Interviewer: Which surface of the target does this binder cover?

Designer: A patch of aromatic and charged residues on the helices, loops and strands of a putative thymidylate synthase from Methanothermobacter marburgensis. All structures and binding changes here are computed predictions, not measurements.

Interviewer: The target sequence is: AYEISVDEIAEGWLKLVEKIMSDGREIRDERGSLTREVMNTVVTIKNPLGRSGDFYHLPARSLINIRVPEGYFWSGEKLEKYSEQFLSDDRKGFVYTYGNRLRAHFGVDQVDRAIERLKNCKESRRATMVTWDPKIDTESDEVPCMILVDFKVREGRLFTTALWRSHDIYGAWFPNAVGLAYLADHVASEVGVEVGHITIHSISAHIYEVNFKEAKEVIKNG

The 64-residue minibinder starts as: MTFEEKMDKFLGLSYEEKEEAMEGAVKYFMKKGLTEEEAKEKVDDIVFFFPQTEGSLLDSFLDL

Modelled complex:
């Protein structure tokens, strides 16, 4: 297990990459690909929307201050468009998307239901959303990695916790953290509170062999 | 690698290889009749699915 608190998303990403490359165990996935893995990484991000600063402005209000690792693929418009999918019910023909599972797949909009609960009772412990569908996912080869998102409002701030059963740290964790922050900002705005900490629990946190060289380079430069 | 092979392993590609794979996929869809703008949007949709899954899902939804 590995538990840390960081200020911003990019800091969390770098520390995860460092931890996995340093202490990860080699293991092959179901398709035979070699990875390095640390089980049960828990990262709390204290300022998930970043700090005020001189940045270009995105069309969406909430992502303007998130710092992106230099040269990282998920940046700019790509990152904004990816984050918007967390709230879109359009599956785009794929087996699933997180937004579709959260807002439509089960016949209920869990995002709006969570917002309603928190509006009715700020201290609610029942604002939890899931993506995993036991009726189909237990037999599929293509299943959601983010399983659950939970919200708590305390002292006028929205605290968000999300669970990933499996997480490609080098390639996916950063854009997923930003997407989760985008979702959290939407919920916080609708409830009328500020965005608090985001905590991401990755049960299998791993880096694929094809990224080992890049991961080592990031550590040296970081 | 062909663009198809690159898209199969997309999350594991270097930054440069990711850009090459996306460019190849755009050309592929344009040959199938999409405008450049339509092809770019479709390729974006595919690429934006990869961080939500384990490894490759290209086989399950593409002719790429």
């Amino acid at each position: 297990a590995y538990e840390i608190s960081v200020d911003e998303i990019a800091e969390g990403w770098l520390k995860l990459v460092e931890k996995i490359m340093s202490d990860g165990r080699e293991i092959r996935d179901e398709r035979g690909s070699l990875t390095r893995e640390v089980m049960n990484t828990v990262v709390t991000i204290k300022n998930p929307l970043g700090r005020s600063g001189d940045f270009y402005h995105l069309p969406a209000r909430s992502l303007i201050n998130i710092r992106v690792p230099e040269g990282y693929f998920w940046s700019g418009e790509k990152l904004e468009k990816y984050s918007e999918q967390f709230l879109s019910d359009d599956r785009k023909g794929f087996v699933y998307t997180y937004g579709n599972r959260l807002r439509a797949h089960f016949g209920v909009d869990q995002v709006d239901r969570a917002i309603e609960r928190l509006k009715n009772c700020k201290e609610s412990r029942r604002a939890t959303m899931v993506t995993w569908d036991p009726k189909i996912d237990t037999e599929s080869d293509e299943v959601p990695c983010m399983i659950l998102v939970d919200f708590k409002v305390r002292e006028g701030r929205l605290f968000t916790t999300a669970l990933w059963r499996s997480h490609d740290i080098y390639g996916a964790w950063f854009p997923n953290a930003v997407g989760l922050a985008y979702l959290a900002d939407h919920v916080a705005s609708e409830v009328g509170v500020e965005v608090g900490h985001i905590t991401i629990h990755s049960i299998s946190a791993h880096i694929y062999e094809v990224n080992f060289k890049e991961a080592k380079e990031v550590i040296k430069n970081g | 690698m062909t663009f198809e092979e690159k898209m199969d392993k997309f999350l594991g590609l270097s930054y440069e290889e990711k850009e090459e794979a996306m460019e190849g996929a755009v050309k592929y869809f344009m040959k199938k009749g999409l405008t450049e703008e339509e092809a770019k949007e479709k390729v974006d949709d595919i690429v934006f699915f990869f961080p939500q899954t384990e490894g490759s899902l290209l086989d399950s939804f593409l002719d790429l």

What do the binder mutations p.Ser14Asp, p.Phe48Ile and p.Gln52Ser do?

Designer: That variant is expected to be a much weaker binder. In the starting binder's third helix, Phe48 rests against target Trp74, Lys78 and Lys81, while Gln52 hydrogen-bonds to target Tyr82. Smaller side chains may fall short, but the variant cannot be placed reliably.

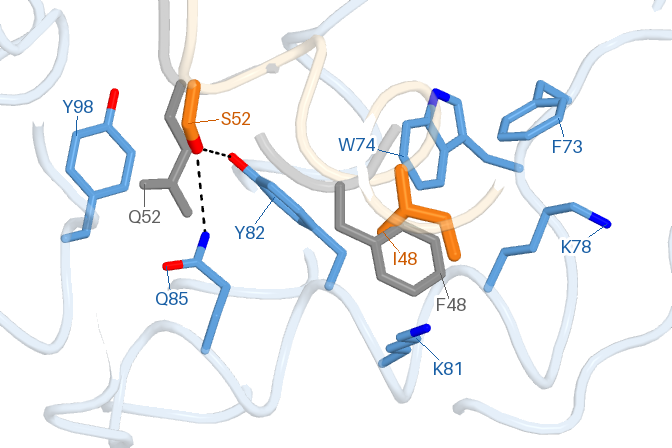
Mutations p.Gln52Ser and p.Phe48Ile, with old side chains gray and new ones orange, near target Trp74, Lys81 and Tyr82 in blue. The close-ups each come from a single predicted structure, whose polar contacts are dashed; the discussion ignores those that don't recur across predictions.

Interviewer: And p.Met22Leu, p.Ile46Ser and p.Gln52Ser?

Designer: Again, expect a much weaker binder, with no dependable pose. Binder Met22, in helix two, and Ile46, in helix three, originally touch target Phe73 and Phe94 respectively. Serine probably covers an aromatic ring poorly.

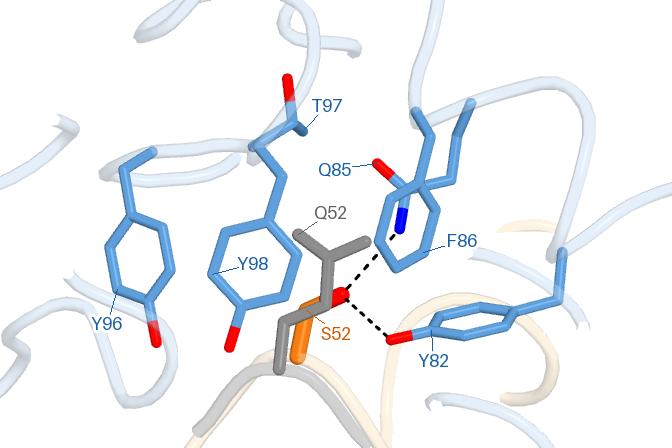
Mutation p.Gln52Ser beside target Tyr82, Tyr96 and Tyr98.

Interviewer: What about p.Gly12Ser with p.Phe48Ile?

Designer: A weaker binder is predicted, its placement uncertain. The binder's loop residue Gly12 only grazes the target, so losing the Phe48 ring is the likelier cause.

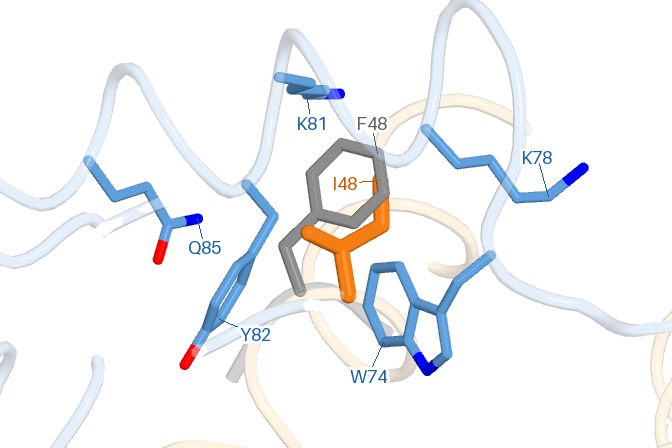
Mutation p.Phe48Ile beside target Trp74, Lys78 and Lys81.

Interviewer: How about p.Glu41Gln, p.Phe49Leu and p.Thr53Ile?

Designer: This is expected to bind far more weakly, and no trustworthy pose emerges. Binder Phe49, in helix three, originally meets target Phe94 and Tyr96. In the following loop, Thr53 hydrogen-bonds to that tyrosine, which an isoleucine side chain cannot do.

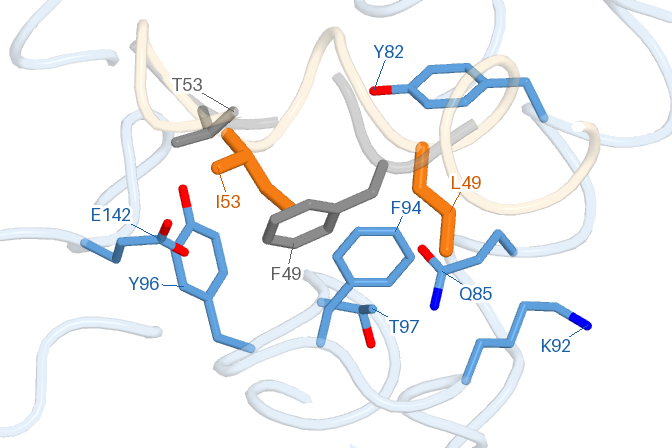
Mutations p.Phe49Leu and p.Thr53Ile near target Phe94 and Tyr96.

Interviewer: And p.Ser14Tyr, p.Pro51Ile and p.Phe61Tyr?

Designer: Probably a weaker binder, by prediction. The pose moves, and Ile51 in helix three lacks proline's contact with target Pro175 and backbone hydrogen bond to Asn176. Binder loop residue 61 leaves target Phe94, although Tyr14 reaches target Phe73.

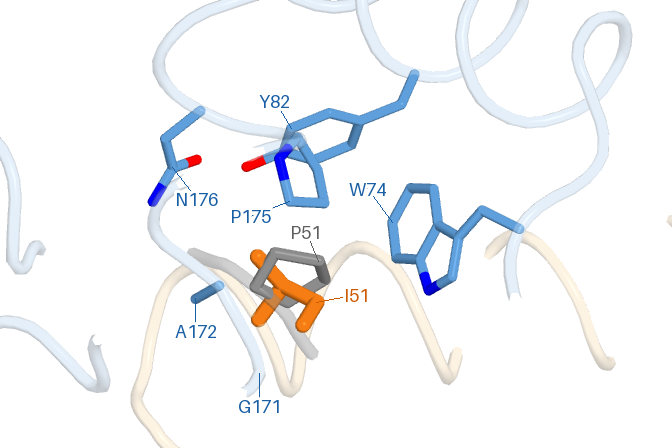
Mutation p.Pro51Ile near target Trp74, Pro175 and Asn176.

Interviewer: What comes of p.Gly12Val, p.Pro51Tyr and p.Ser56Gln?

Designer: The variant is expected to be a much stronger binder and becomes the current lead. In a shifted pose, Tyr51 lies against target Phe73, Trp74, Gly171 and Ala172. From the binder's loops, Val12 meets target Tyr208 and Gln56 meets target Arg31. Larger side chains plausibly fill unused space, though none can be credited alone.

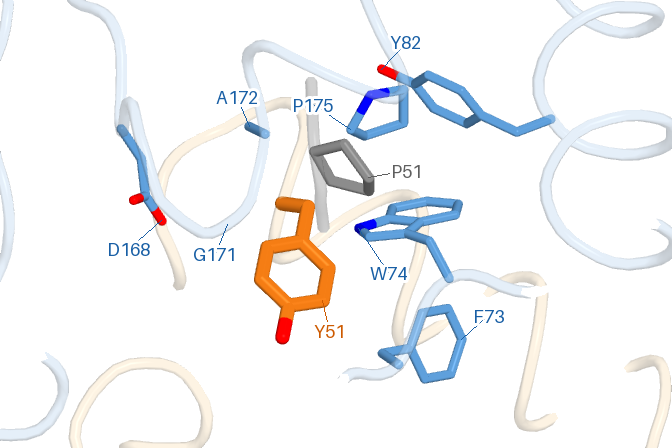
Mutation p.Pro51Tyr near target Phe73, Trp74 and Ala172.

Interviewer: On that lead, what about p.Leu11His, p.Val12Met and p.Gln52Asn?

Designer: Predicted binding is far weaker. Met12 trades target Tyr208 for Ser33, while neighbouring His11 only brushes the surface. Asn52 actually gains hydrogen bonds, so the contacts do not fully explain the drop.

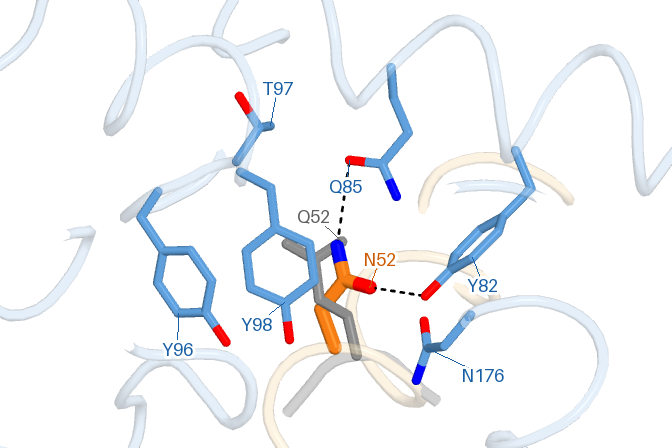
Mutation p.Gln52Asn beside target Tyr82, Gln85 and Tyr98.

Interviewer: And p.Tyr15Leu, p.Gln52Ile and p.Thr53Asp?

Designer: A weaker binder is expected. Ile52 lacks glutamine's side-chain hydrogen bond to the backbone of target Tyr98, and Asp53 puts negative charge near target Glu142; either could cost something. In helix two, residue 15 moves from target Glu70 and Gly71 to Pro69 and Tyr72.

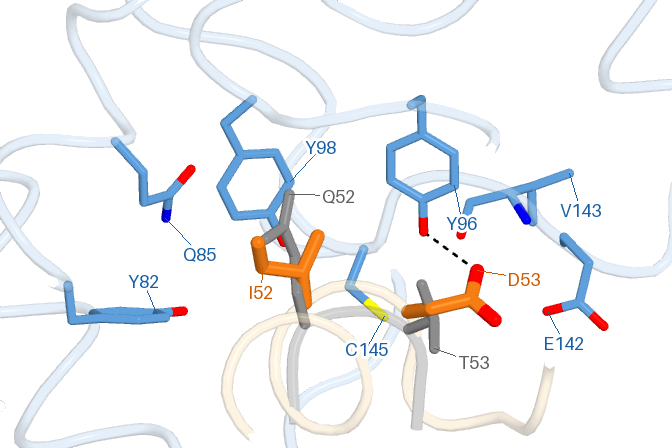
Mutations p.Gln52Ile and p.Thr53Asp near target Tyr98 and Glu142.

Interviewer: What about p.Val12Ser, p.Phe49Met and p.Glu54Ser?

Designer: Together they are expected to make a much weaker binder. The binder's loop residue Glu54 hydrogen-bonds to target Ser166, His206 and Tyr208, whereas serine keeps only Ser166. Ser12 also loses target Tyr208. These losses apparently outweigh the broader packing of binder Met49.

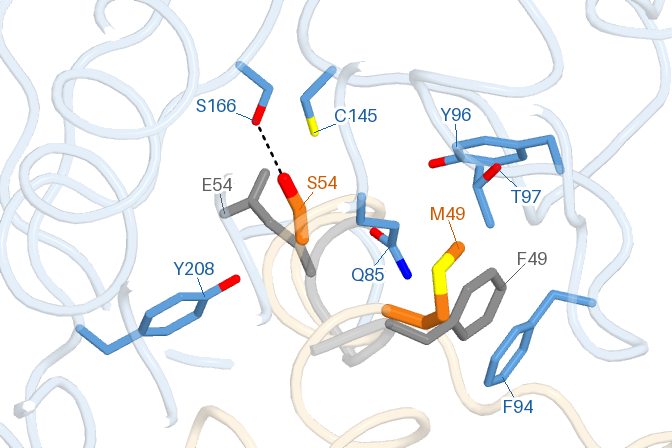
Mutations p.Glu54Ser and p.Phe49Met near target Phe94, Ser166 and Tyr208.

Interviewer: And p.Glu54Asp with p.Leu58Asp?

Designer: Expected binding is about unchanged, so the current lead stays. Asp54 exchanges bonds to target His206 and Tyr208 for a salt bridge with Arg165. In the same binder loop, where leucine has no lasting partner, Asp58 hydrogen-bonds to target Ser140 but approaches acidic Asp141 and Glu142. Gains and costs may cancel.

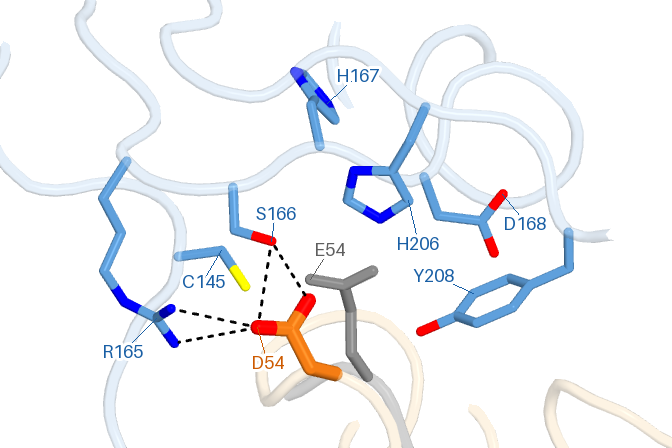
Mutation p.Glu54Asp near target Arg165, Ser166 and His206.

Interviewer: What if p.Phe49Ile joins p.Glu54Asp and p.Leu58Asp?

Designer: That is expected to be a stronger binder, and all three mutations enter the current lead. Ile49 keeps target Phe94 and adds Thr97, while the aspartates behave much as before. Only isoleucine distinguishes this from the previous variant, so it earns credit in this background, perhaps because its branched shape fits better.

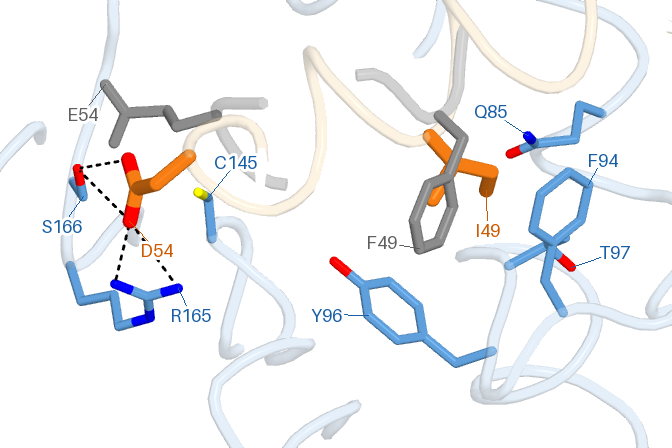
Mutations p.Glu54Asp and p.Phe49Ile near target Phe94, Thr97 and Arg165.

Interviewer: How do p.Phe10Tyr and p.Phe48Met fare?

Designer: The prediction is a stronger binder, so both are carried forward. Met48 retains target Phe73, Trp74, Lys81 and Tyr82 and adds Lys78, suggesting that a flexible hydrophobic chain suits this patch. The binder's loop residue Tyr10 merely skims target Phe73, but its contribution cannot be separated.

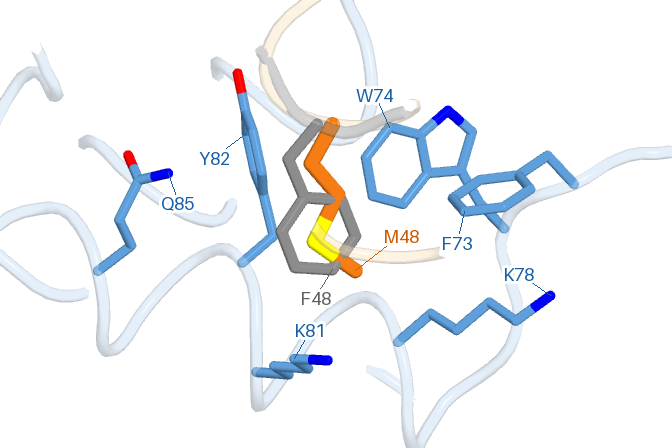
Mutation p.Phe48Met near target Trp74, Lys78 and Tyr82.

Interviewer: And p.Lys9Asn with p.Thr53Asp?

Designer: Expect a weaker binder. Asn9, in helix one, gains a hydrogen bond to target Arg31, but the backbones of binder Asp8 and Gly55 lose theirs. Asp53 also replaces a neutral neighbour of target Glu142 with a potentially repulsive one.

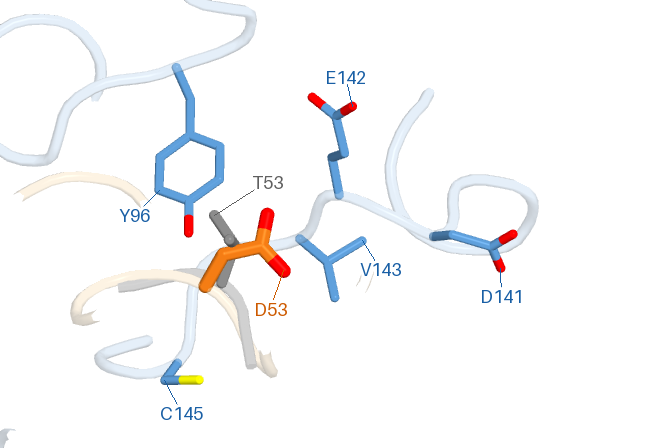
Mutation p.Thr53Asp near target Tyr96 and Glu142.

Interviewer: What about p.Thr53Leu, p.Leu57Tyr and p.Leu64His?

Designer: Binding is predicted to weaken greatly. Leu53 keeps threonine's partners, but further along the binder's tail, Tyr57 loosens from target Glu142, and His64 loses target Gly93 and Phe94. The original leucines may hold that tail down.

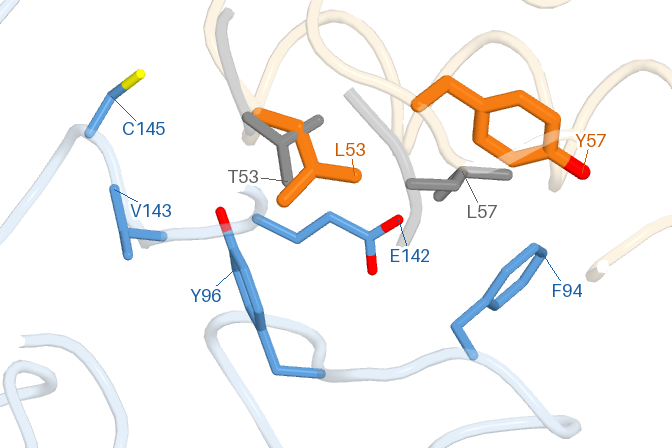
Mutations p.Thr53Leu and p.Leu57Tyr near target Tyr96 and Glu142.

Interviewer: And p.Tyr51Pro, p.Gln52Ser and p.Asp58Leu?

Designer: This variant is expected to be a far weaker binder. Leu58 surrenders the hydrogen bonds to target Ser140, Asp141 and Glu142. Ser52 keeps several polar contacts but no longer packs against target Tyr82 or Tyr96, and Pro51 removes the binder ring beside target Gly171. Each could contribute.

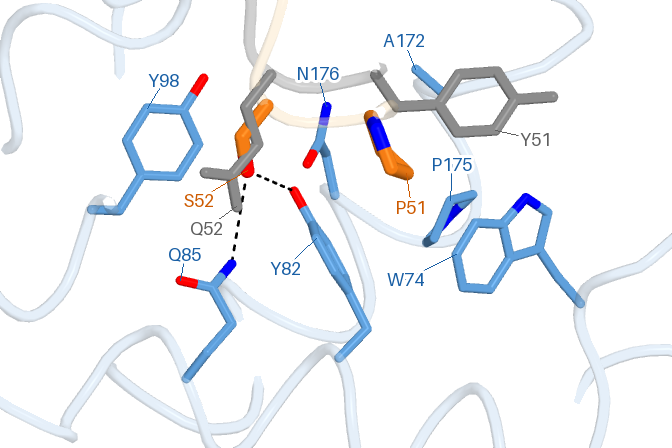
Mutations p.Gln52Ser and p.Tyr51Pro near target Trp74, Tyr82 and Tyr98.

Interviewer: How about p.Val12Thr, p.Met48Phe and p.Asp58His?

Designer: Modelled binding is weaker. Thr12 still touches target Tyr208, but Phe48 loses target Lys78, and His58 gives up target Ser140 and Asp141 while bonding to Glu142. Binder Asp54 also loses its salt bridge, so the cost may be shared.

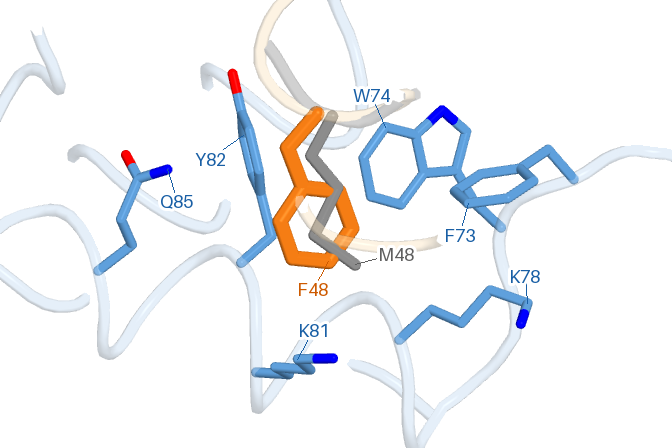
Mutation p.Met48Phe near target Trp74, Lys78 and Lys81.

Interviewer: And p.Ile49Gln with p.Gln52Ile?

Designer: The pair is expected to give a weaker binder. Gln49 stays on target Phe94 and bonds to the Tyr96 backbone. Ile52 remains among the target's tyrosines but cannot reproduce glutamine's hydrogen bonds to target Tyr82 and Gln85, a plausible cause.

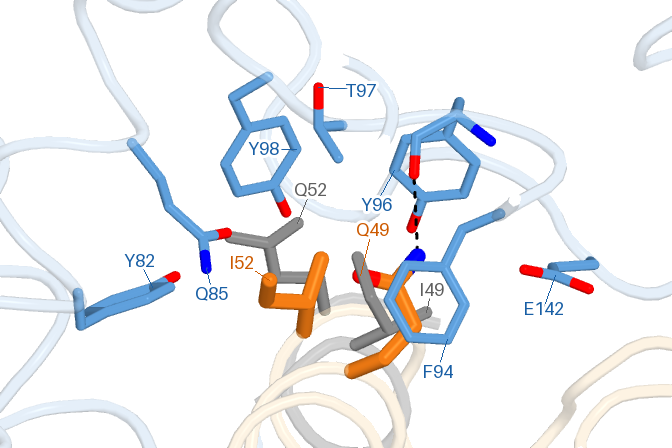
Mutations p.Gln52Ile and p.Ile49Gln near target Tyr82, Gln85 and Phe94.

Interviewer: What do p.Asp44Thr, p.Gln52Tyr and p.Leu57His do?

Designer: A much weaker binder is the expectation. Thr44, in helix three, loses the salt bridge to target Lys78. Tyr52 finds backbone partners but abandons target Tyr82 and Gln85, perhaps through its bulk, and His57 scarcely reaches target Glu142.

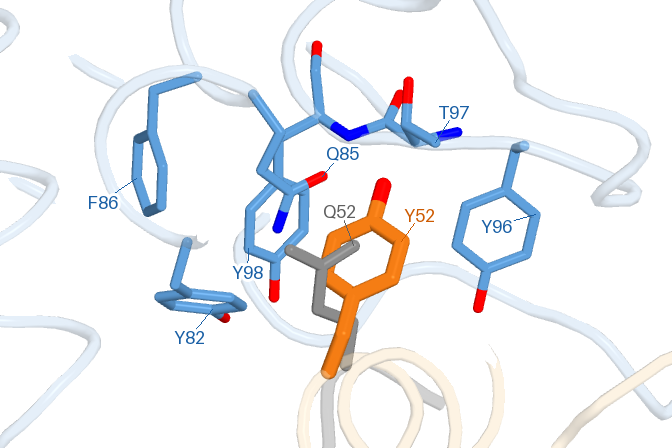
Mutation p.Gln52Tyr near target Tyr82, Thr97 and Tyr98.

Interviewer: And p.Asp44Glu, p.Ile49Gln and p.Thr53Asp?

Designer: It is expected to bind about equally well, leaving the current lead in place. Glu44 shifts the salt bridge to target Lys81, Gln49 bonds to the backbone of target Tyr96, and Asp53 bonds to target Tyr96 and the Val143 backbone. Aspartate there thus seems tolerable in some combinations.

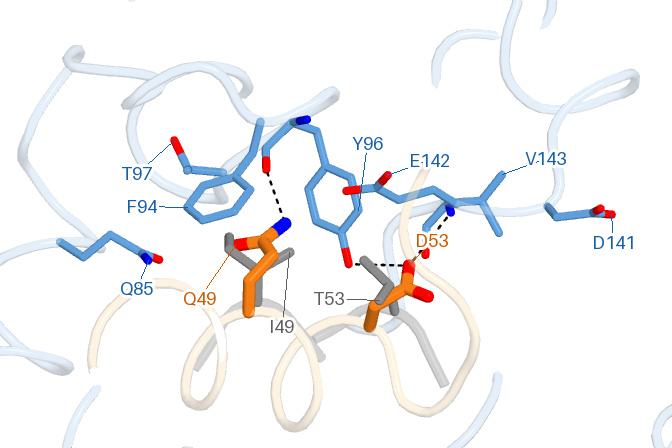
Mutations p.Thr53Asp and p.Ile49Gln near target Phe94, Tyr96 and Val143.

Interviewer: Which design ranks highest overall?

Designer: The one carrying p.Phe10Tyr, p.Gly12Val, p.Phe48Met, p.Phe49Ile, p.Pro51Tyr, p.Glu54Asp, p.Ser56Gln and p.Leu58Asp. It is expected to be a much stronger binder than the start, with a confidently modelled interface.

Its sequence is: MTFEEKMDKYLVLSYEEKEEAMEGAVKYFMKKGLTEEEAKEKVDDIVMIFYQTDGQLDDSFLDL

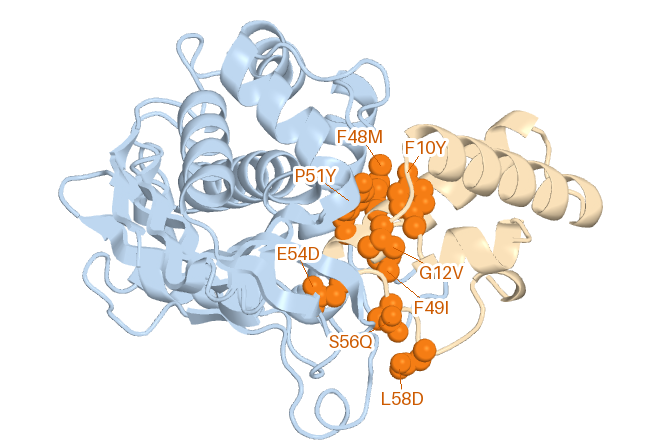
The whole final complex, with the target pale blue, the binder pale orange and side chains that differ from the start as orange spheres.

Interviewer: So what does this target want from a binder?

Designer: The predictions favor an interface built on the binder's third helix and following loop: flexible Met48 and aromatic Tyr51 around target Trp74, branched Ile49 on target Phe94, and Gln52 combining packing with hydrogen bonds among the target's tyrosines. Alongside Ile49, they favor Asp54 facing target Arg165 and Asp58 bonding to the target's Ser140 loop. Support comes from compact Val12 on target Tyr208, Gln56 on target Arg31, and an acid at binder position 44 near the target's lysines.

Because the mutations come in groups, most individual preferences remain inferences. Still, the predictions argue against replacing binder Gln52, putting isoleucine at 48, shrinking 46 or 54 to serine, or swapping the leucines at 57 and 64 for polar rings.